# Designing a nanobody against a GPW/gp25 family protein

The target was a GPW/gp25 family protein from Kordiimonadales.

Target sequence: MVTLEEDIVQSLIILLGTTPGERPMRPDYGCDLHRYLFEELDDSLCRYLRNLIQIAINRYEPRIDLNSVEYRADTAIGLIEFDIVYSVRTTSKVGNIVYPLYLEGGQPA

Starting nanobody, numbered sequentially rather than by an antibody scheme: DVQLQASGGGSVQAGGSLRLSCVASQNVDSFLDIGWYRQVPGSQRERVALIYNGRPLYAGSVEGRFTISRDNAKNSIYLQMNNLKPEDSAVYYCRAVYAKEYWGQGTQVTVSS

Predicted complex (target, then binder):
């Protein structure tokens, strides 16, 4: 069995990688990031996606307090990297993950 | 933790080719992304090519000349660099992401005119 901290990291990656509706027993579970797969990446979309991440984590990962979601974008290739910082409620330890997302809207196939 | 070992750099004349290799300590498909960055002294590292969900992505300056590929059986990715130009001279680093960023040691590529 992995540690609490490792389990939380795995849970966050699964949550962010799951499209709502993908789990029949939990149809609301997930984060609808891939809905925008073919959109052009701009600052407005980045902020919207950051908000979706904040909402999903606050709803579905109760073991943490979310401290921040920041992002770095490479609009030329449609890549956003989210930097997610949180505190584990039971231990007060700070954790962080980097979550990359690629959108195809502005990039040739 | 995750270890990445880059190799294959060297010196070549403009128009030449090189192939870089990066060996990971775990399966390449276990990463959210994995790829190549490069750095000229005094500048920030810049993205060259990466694989995200099995799909290759390229910086515009190398598209059509460089090809990234993977071999899951060998826990490796490769960067085939064709039609090299002097401006491609840099230290090349492999990078992988799964929750954290992992960086390999660099391999020097030098292209003379």

All structures and binding effects here were computed, so treat them as plausible guesses rather than measurements.

## 1. Val97Arg

Binder Val97, in CDR3, rested against target Val98 and Pro100. With Val97Arg, recognition of the target was predicted to deteriorate. The arginine formed a salt bridge with target Glu81, but the nanobody shifted and its framework Arg47 lost a bridge to target Asp74. Accommodating the long side chain probably cost more than it gained, and the starting design remained the incumbent.

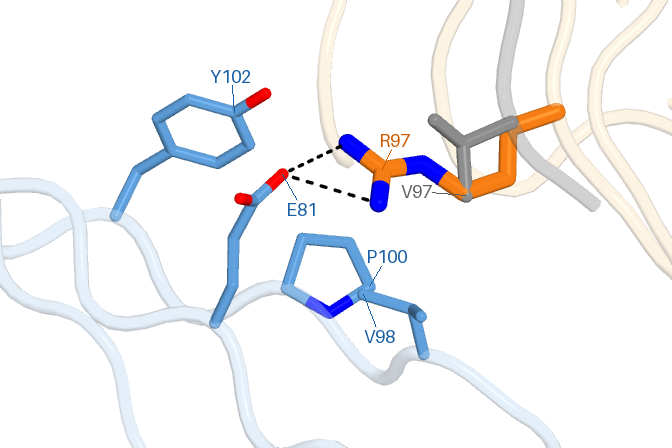
Val97Arg, with the old side chain gray, the new one orange, and target Glu81, Val98 and Pro100 blue. Only one of the repeated predictions is pictured each time, with dashes for its possible hydrogen bonds; a bond that most other predictions lack is treated as absent in the text.

## 2. Leu57Phe, Ala99Val

In CDR2, Leu57 touched target Tyr102. In CDR3, Ala99 touched target Ile97 and shared a backbone hydrogen bond with target Val98. The variant was predicted to bind far worse and gave no reliable pose. A branched valine may have crowded the paired backbones, though neither substitution was tested alone.

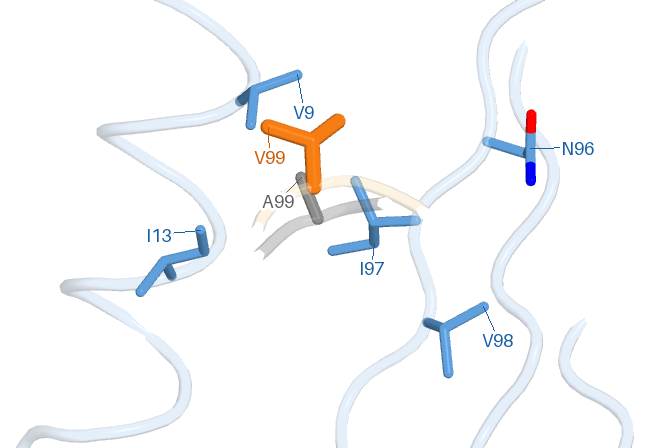
Ala99Val with target Val9, Ile97 and Val98.

## 3. Asp33Leu, Tyr52Val, Lys100Arg, Glu101Lys

Asp33, in CDR1, sat by target Pro100 and Glu81, while Tyr52, in CDR2, lay along target Pro100, Leu101 and Tyr102. Binder Glu101 paired with target Arg72, and Lys100 had no consistent partner. These substitutions were expected to weaken binding greatly. No dependable complex emerged, but shrinking Tyr52 and placing a positive charge near target Arg72 were both plausible causes.

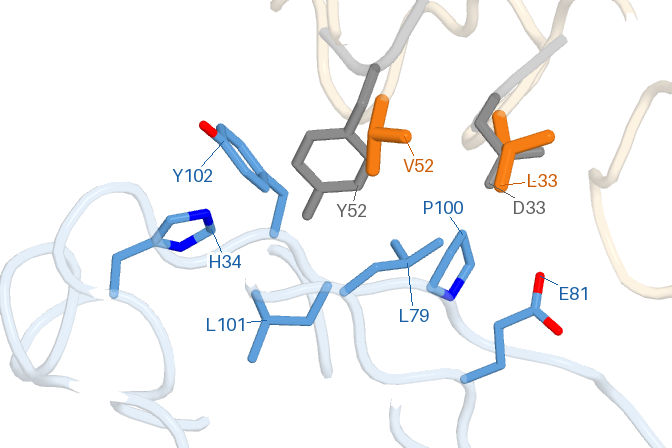
Tyr52Val and Asp33Leu with target Glu81, Pro100, Leu101 and Tyr102.

## 4. Tyr52Met, Arg95Ile

Binder Tyr52 also hydrogen-bonded to the target backbone at Pro100 and Tyr102, and Arg95, in CDR3, formed a salt bridge with target Glu81. The pair made for a much worse predicted binder. Its placement was uncertain, perhaps because neither hydrophobic replacement could supply those polar interactions.

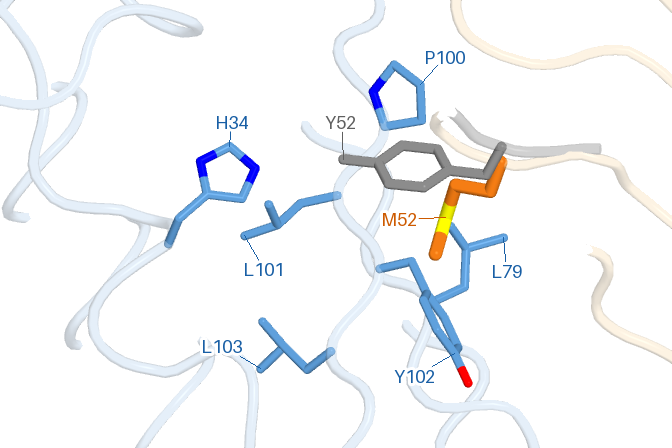
Tyr52Met, overlaid on the earlier design's pose, with target Pro100, Leu101 and Tyr102.

## 5. Asp33Leu, Arg55Lys

Binder Asp33 touched target Pro100, close to the like charge of Glu81. Arg55, in CDR2, hydrogen-bonded to target Tyr102 and formed a salt bridge with target Glu104. Relative to the incumbent, the pair was predicted to benefit binding.

Leu33 kept the proline contact, while Lys55 found no stable partner in this model. Replacing a repelled carboxylate with a hydrocarbon probably outweighed the lost arginine contacts, although the two effects were not separated. Both substitutions were carried forward.

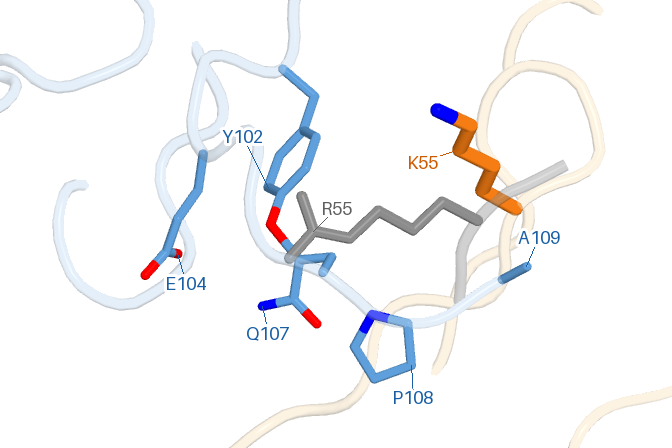
Arg55Lys with target Tyr102 and Glu104.

## 6. Leu32Asn, Leu33Ala, Tyr52Trp, Leu57Tyr

Both CDR1 leucines touched target Pro100, with Leu32 also reaching target Tyr99. Binder Tyr52 and Leu57 both met target Tyr102. The computed effect was to weaken binding sharply. No convincing pose was found, possibly because CDR1 had given up too much hydrophobic surface.

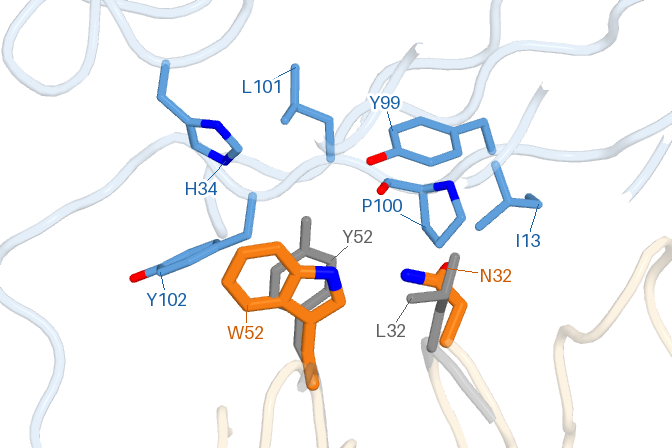
Tyr52Trp and Leu32Asn, overlaid on the earlier design's pose, with target Tyr99, Pro100 and Tyr102.

## 7. Tyr52Trp, Leu57Tyr

Here only the two CDR2 residues beside target Tyr102 changed. Recognition was predicted to deteriorate, and the incumbent stayed. Trp52 kept the packing and the hydrogen bond to the backbone of target Pro100, and Tyr57 still touched target Tyr102. The contacts did not explain the decline.

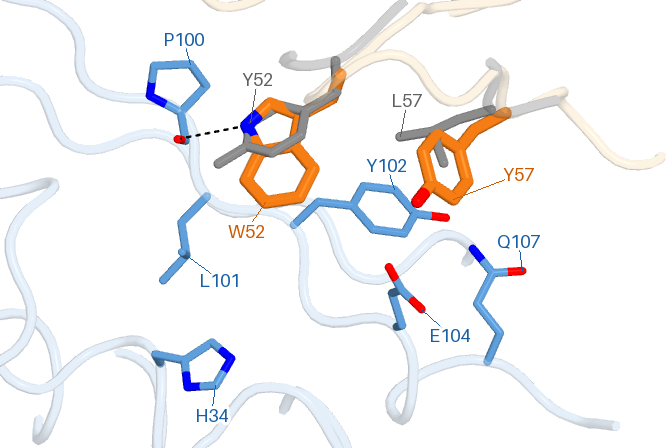
Tyr52Trp and Leu57Tyr with target Pro100, Leu101 and Tyr102.

## 8. Ala99Gly

The methyl group of binder Ala99 touched target Ile97, next to the backbone pairing with target Val98. The Ala99Gly variant was predicted to bind better and became the incumbent. Glycine gave up the side-chain contact but kept the hydrogen bond. Its small size and conformational freedom may have let the two backbones meet with less strain.

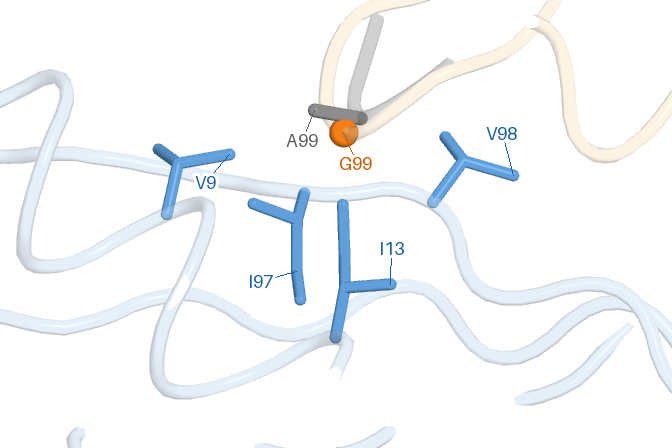
Ala99Gly with target Ile97 and Val98.

## 9. Arg95Lys

Binder Arg95 paired with target Glu81 while lying near the positive target Arg72. Arg95Lys was expected to leave binding about as it was, and it was not kept. Lysine reproduced both relationships, suggesting that charge mattered more here than the shape of the charged group.

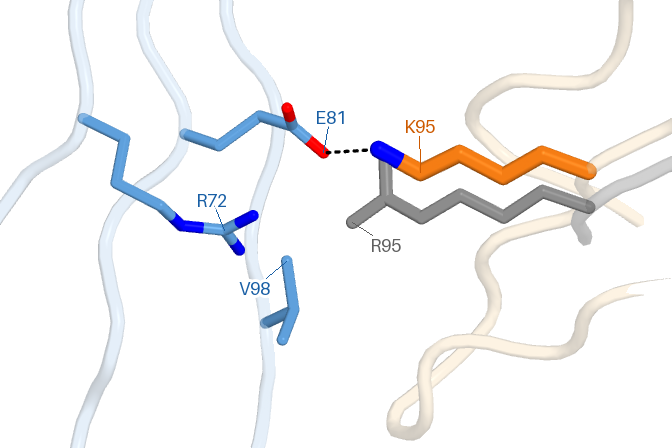
Arg95Lys with target Arg72 and Glu81.

## 10. Tyr52Leu, Leu57Gly

Binder Tyr52 covered target Pro100 through Tyr102 and hydrogen-bonded to that stretch of backbone, while Leu57 leaned on target Tyr102. The pair made for an essentially unchanged predicted binder, so the incumbent stayed. Leu52 preserved the packing without the hydrogen bonds. New bonds from the binder backbone at Gly57 and Lys55 to target Tyr102 may have compensated.

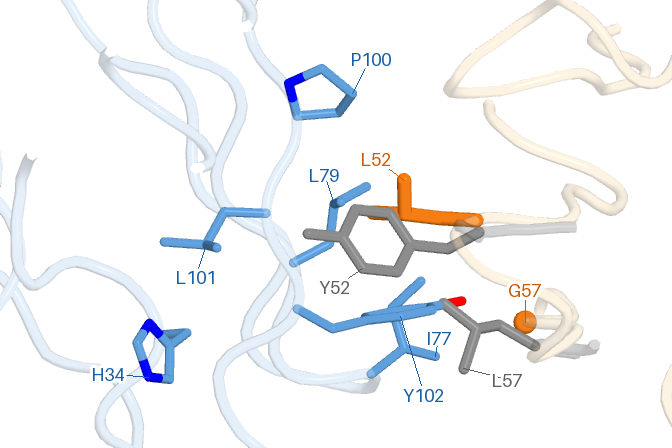
Tyr52Leu and Leu57Gly with target Pro100, Leu101 and Tyr102.

## 11. Leu32Asp, Tyr52Asn, Arg95Glu, Tyr98Ile

Binder Leu32 and Tyr52 both touched target Pro100, Arg95 paired with target Glu81, and Tyr98, in CDR3, met target Ile13. The set was predicted to be highly detrimental to binding, and no trustworthy pose resulted. Likely liabilities included polar groups on a hydrophobic patch and a glutamate facing another glutamate.

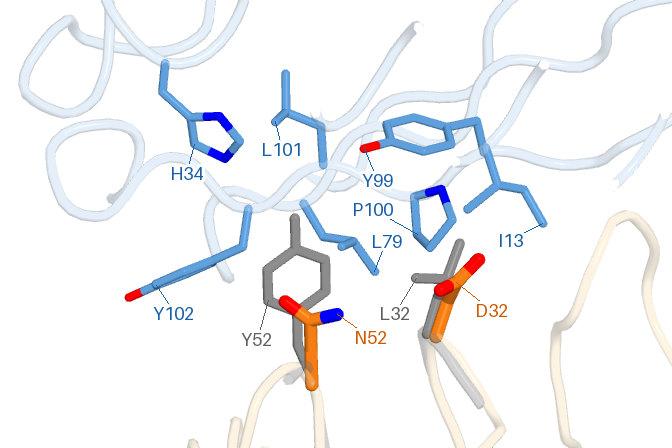
Tyr52Asn and Leu32Asp, overlaid on the earlier design's pose, with target Tyr99, Pro100 and Tyr102.

## 12. Leu57Gln, Gly99Val

Binder Leu57 touched target Tyr102, and Gly99 met target Val98 through the backbone alone. In the model, the pair weakened binding greatly. Gln57 hydrogen-bonded to target Tyr102 and Val99 reached target Val9 and Ile97, but binder Tyr98 lost target Ile13 and Tyr52 lost its bond to the backbone of target Tyr102. Bulk at position 99 may have displaced more useful contacts.

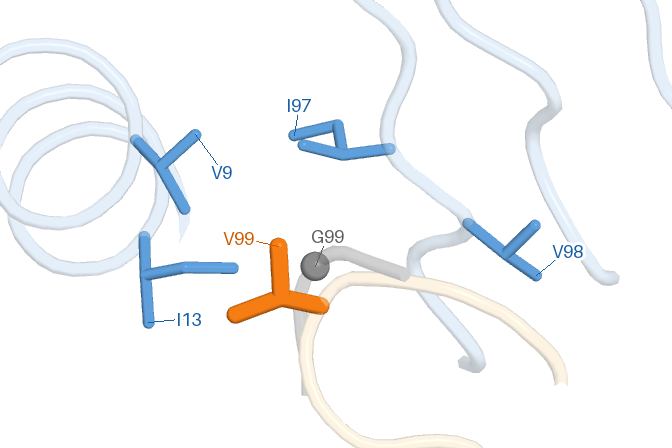
Gly99Val with target Val9, Ile13, Ile97 and Val98.

## 13. Tyr52Trp, Val97Ile, Tyr98Trp, Gly99Arg

Binder Tyr52, Val97 and Gly99 lined the target strand from Val98 to Tyr102, while Tyr98 touched Ile13 on a target helix. With these substitutions, recognition was expected to deteriorate severely. Arg99 reached target Val9, but Trp98 had no lasting contact and binder Leu32 lost target Tyr99. The bulkier CDR3 probably fitted poorly against the strand and helix.

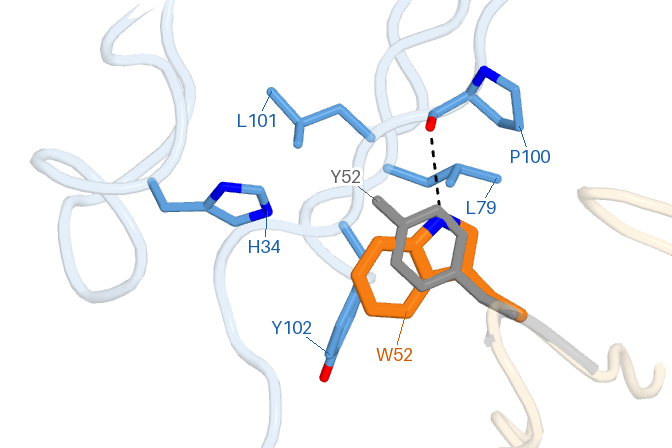
Tyr52Trp with target Pro100, Leu101 and Tyr102.

## 14. Leu32Phe, Tyr52Gln, Arg95Asn, Gly99Trp

Binder Leu32, Tyr52 and Gly99 all held that same target strand, and Arg95 paired with target Glu81. The variant was predicted to bind far worse and could not be placed with confidence. Losing the salt bridge or forcing tryptophan into the glycine site could each have contributed.

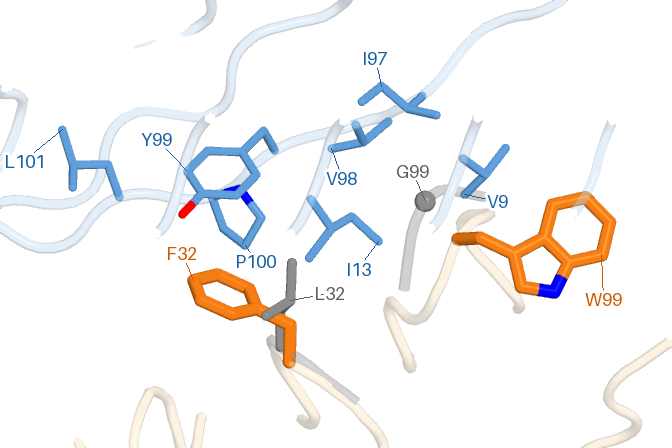
Gly99Trp and Leu32Phe, overlaid on the earlier design's pose, with target Ile13, Val98 and Tyr99.

## 15. Val28Ile, Leu32Tyr, Asn53Arg, Tyr98Phe

Val28 in CDR1 and Asn53 in CDR2 had no regular target partners. Binder Leu32 touched target Tyr99 and Pro100, and Tyr98 touched target Ile13. The combination was expected to improve binding and became the incumbent.

Tyr32 kept the leucine's contacts, reached target Ile13 and hydrogen-bonded to the backbone of target Val98. Arg53 hydrogen-bonded to target Tyr99, Phe98 stayed on target Ile13, and Ile28 remained unengaged. The added contacts of Tyr32 and Arg53 offered the likeliest explanation, but no substitution was isolated.

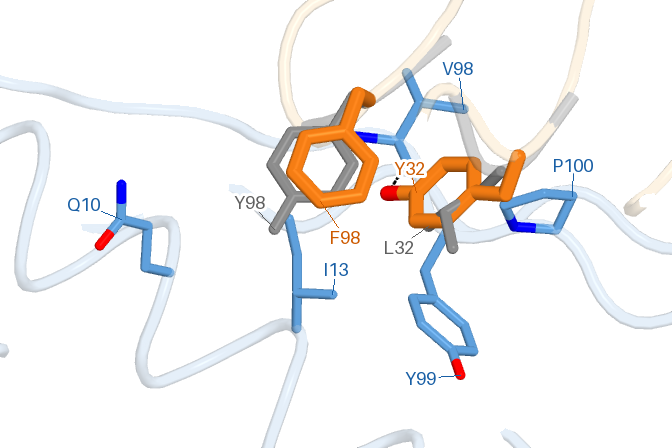
Leu32Tyr and Tyr98Phe with target Ile13, Val98, Tyr99 and Pro100.

## 16. Leu33Ala, Lys55Gly

In the incumbent, Leu33 sat against target Pro100 and Lys55 against target Tyr102. Trimming both made for a much worse predicted binder. Ala33 only grazed the proline, Gly55 had no persistent contact, and binder Tyr52 lost its contact with target Leu79. The loss of packing probably accounted for the decline.

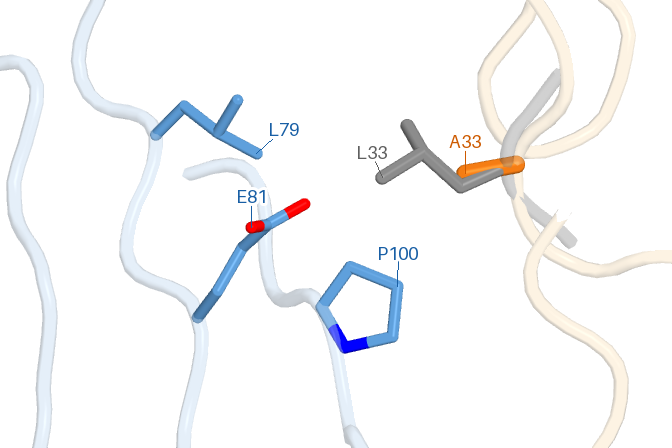
Leu33Ala with target Leu79, Glu81 and Pro100.

## 17. Lys55Arg, Leu57Trp, Tyr58Lys, Lys100Leu

Binder Lys55 and Leu57 touched target Tyr102, with Leu57 also on target Ile77. Binder Tyr58 and Lys100 only brushed target Ile77 and Asn96, respectively. Relative to the incumbent, the set was predicted to be strongly detrimental.

Trp57 kept the leucine's partners and Leu100 remained peripheral, but Arg55 left target Tyr102 and Lys58 had no stable contact. A less snug CDR2 was possible, though these modest changes did not fully explain so large a drop.

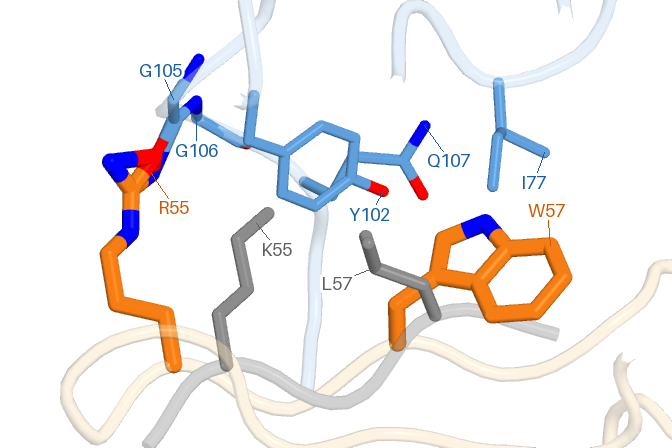
Leu57Trp and Lys55Arg with target Ile77, Tyr102 and Gln107.

## 18. Tyr32Asp, Leu33Tyr, Tyr52His, Phe98Trp

Binder Tyr32, Leu33 and Tyr52 clustered around target Pro100, and Phe98 touched target Ile13. The computed effect was to weaken binding greatly. Tyr33 gained a hydrogen bond to target Glu81 and Trp98 stayed on target Ile13, but Asp32 disengaged and His52 lost target Leu79 and Pro100. Giving up packing and both tyrosines' bonds to the target backbone probably outweighed the gain.

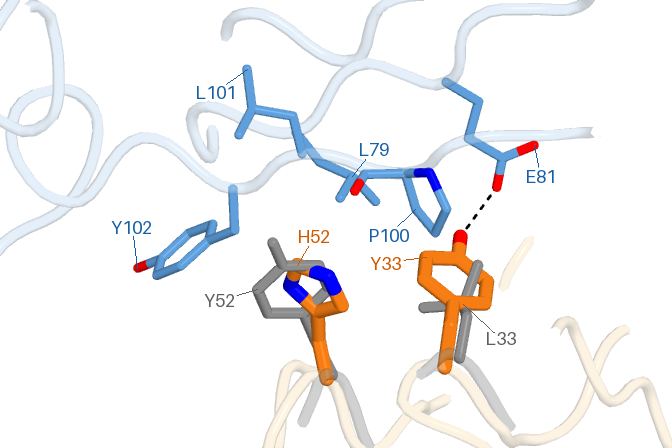
Tyr52His and Leu33Tyr with target Leu79, Glu81, Pro100 and Tyr102.

## The final design and what the target wants

The best design was variant 15, which carried Val28Ile, Leu32Tyr, Asp33Leu, Asn53Arg, Arg55Lys, Tyr98Phe and Ala99Gly. It was predicted to bind far better than the start, with a confidently modelled interface.

Final sequence: DVQLQASGGGSVQAGGSLRLSCVASQNIDSFYLIGWYRQVPGSQRERVALIYRGKPLYAGSVEGRFTISRDNAKNSIYLQMNNLKPEDSAVYYCRAVFGKEYWGQGTQVTVSS

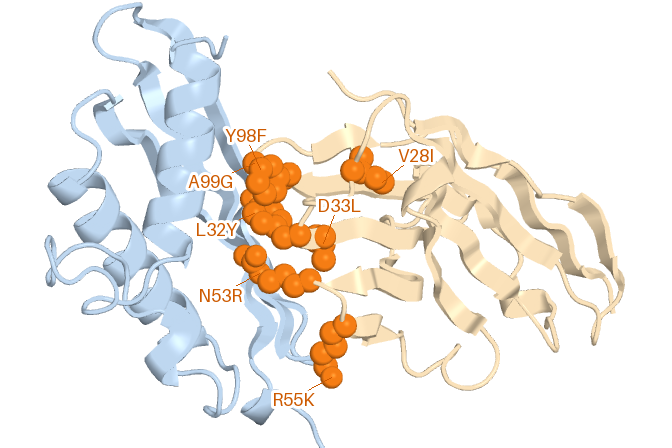
The final complex, with the target pale blue, the binder pale orange, and side chains that differ from the start as orange spheres.

The predictions favored hydrophobic cover along the target strand from Val98 to Tyr102, reinforced by hydrogen bonds to its backbone. Binder Tyr32, Leu33 and Tyr52 formed the core around target Pro100, although leucine at 52 was tolerated alongside Gly57. In CDR3, glycine was preferred at 99 and valine over arginine at 97, with Phe98 resting on target Ile13.

Around that core, the favored designs kept a positive residue at binder position 95 facing target Glu81, and framework Arg47 facing target Asp74. In the final design, Arg53 hydrogen-bonded to target Tyr99, while Lys55 and Leu57 lay against target Tyr102.

The predictions argued against acidic residues at binder positions 32 and 33, alanine at 33, tryptophan at 52, aromatics at 57, loss of the positive charge at 95, and bulk at 99. These warnings came from combined substitutions, so they were less certain than the preferences tested singly.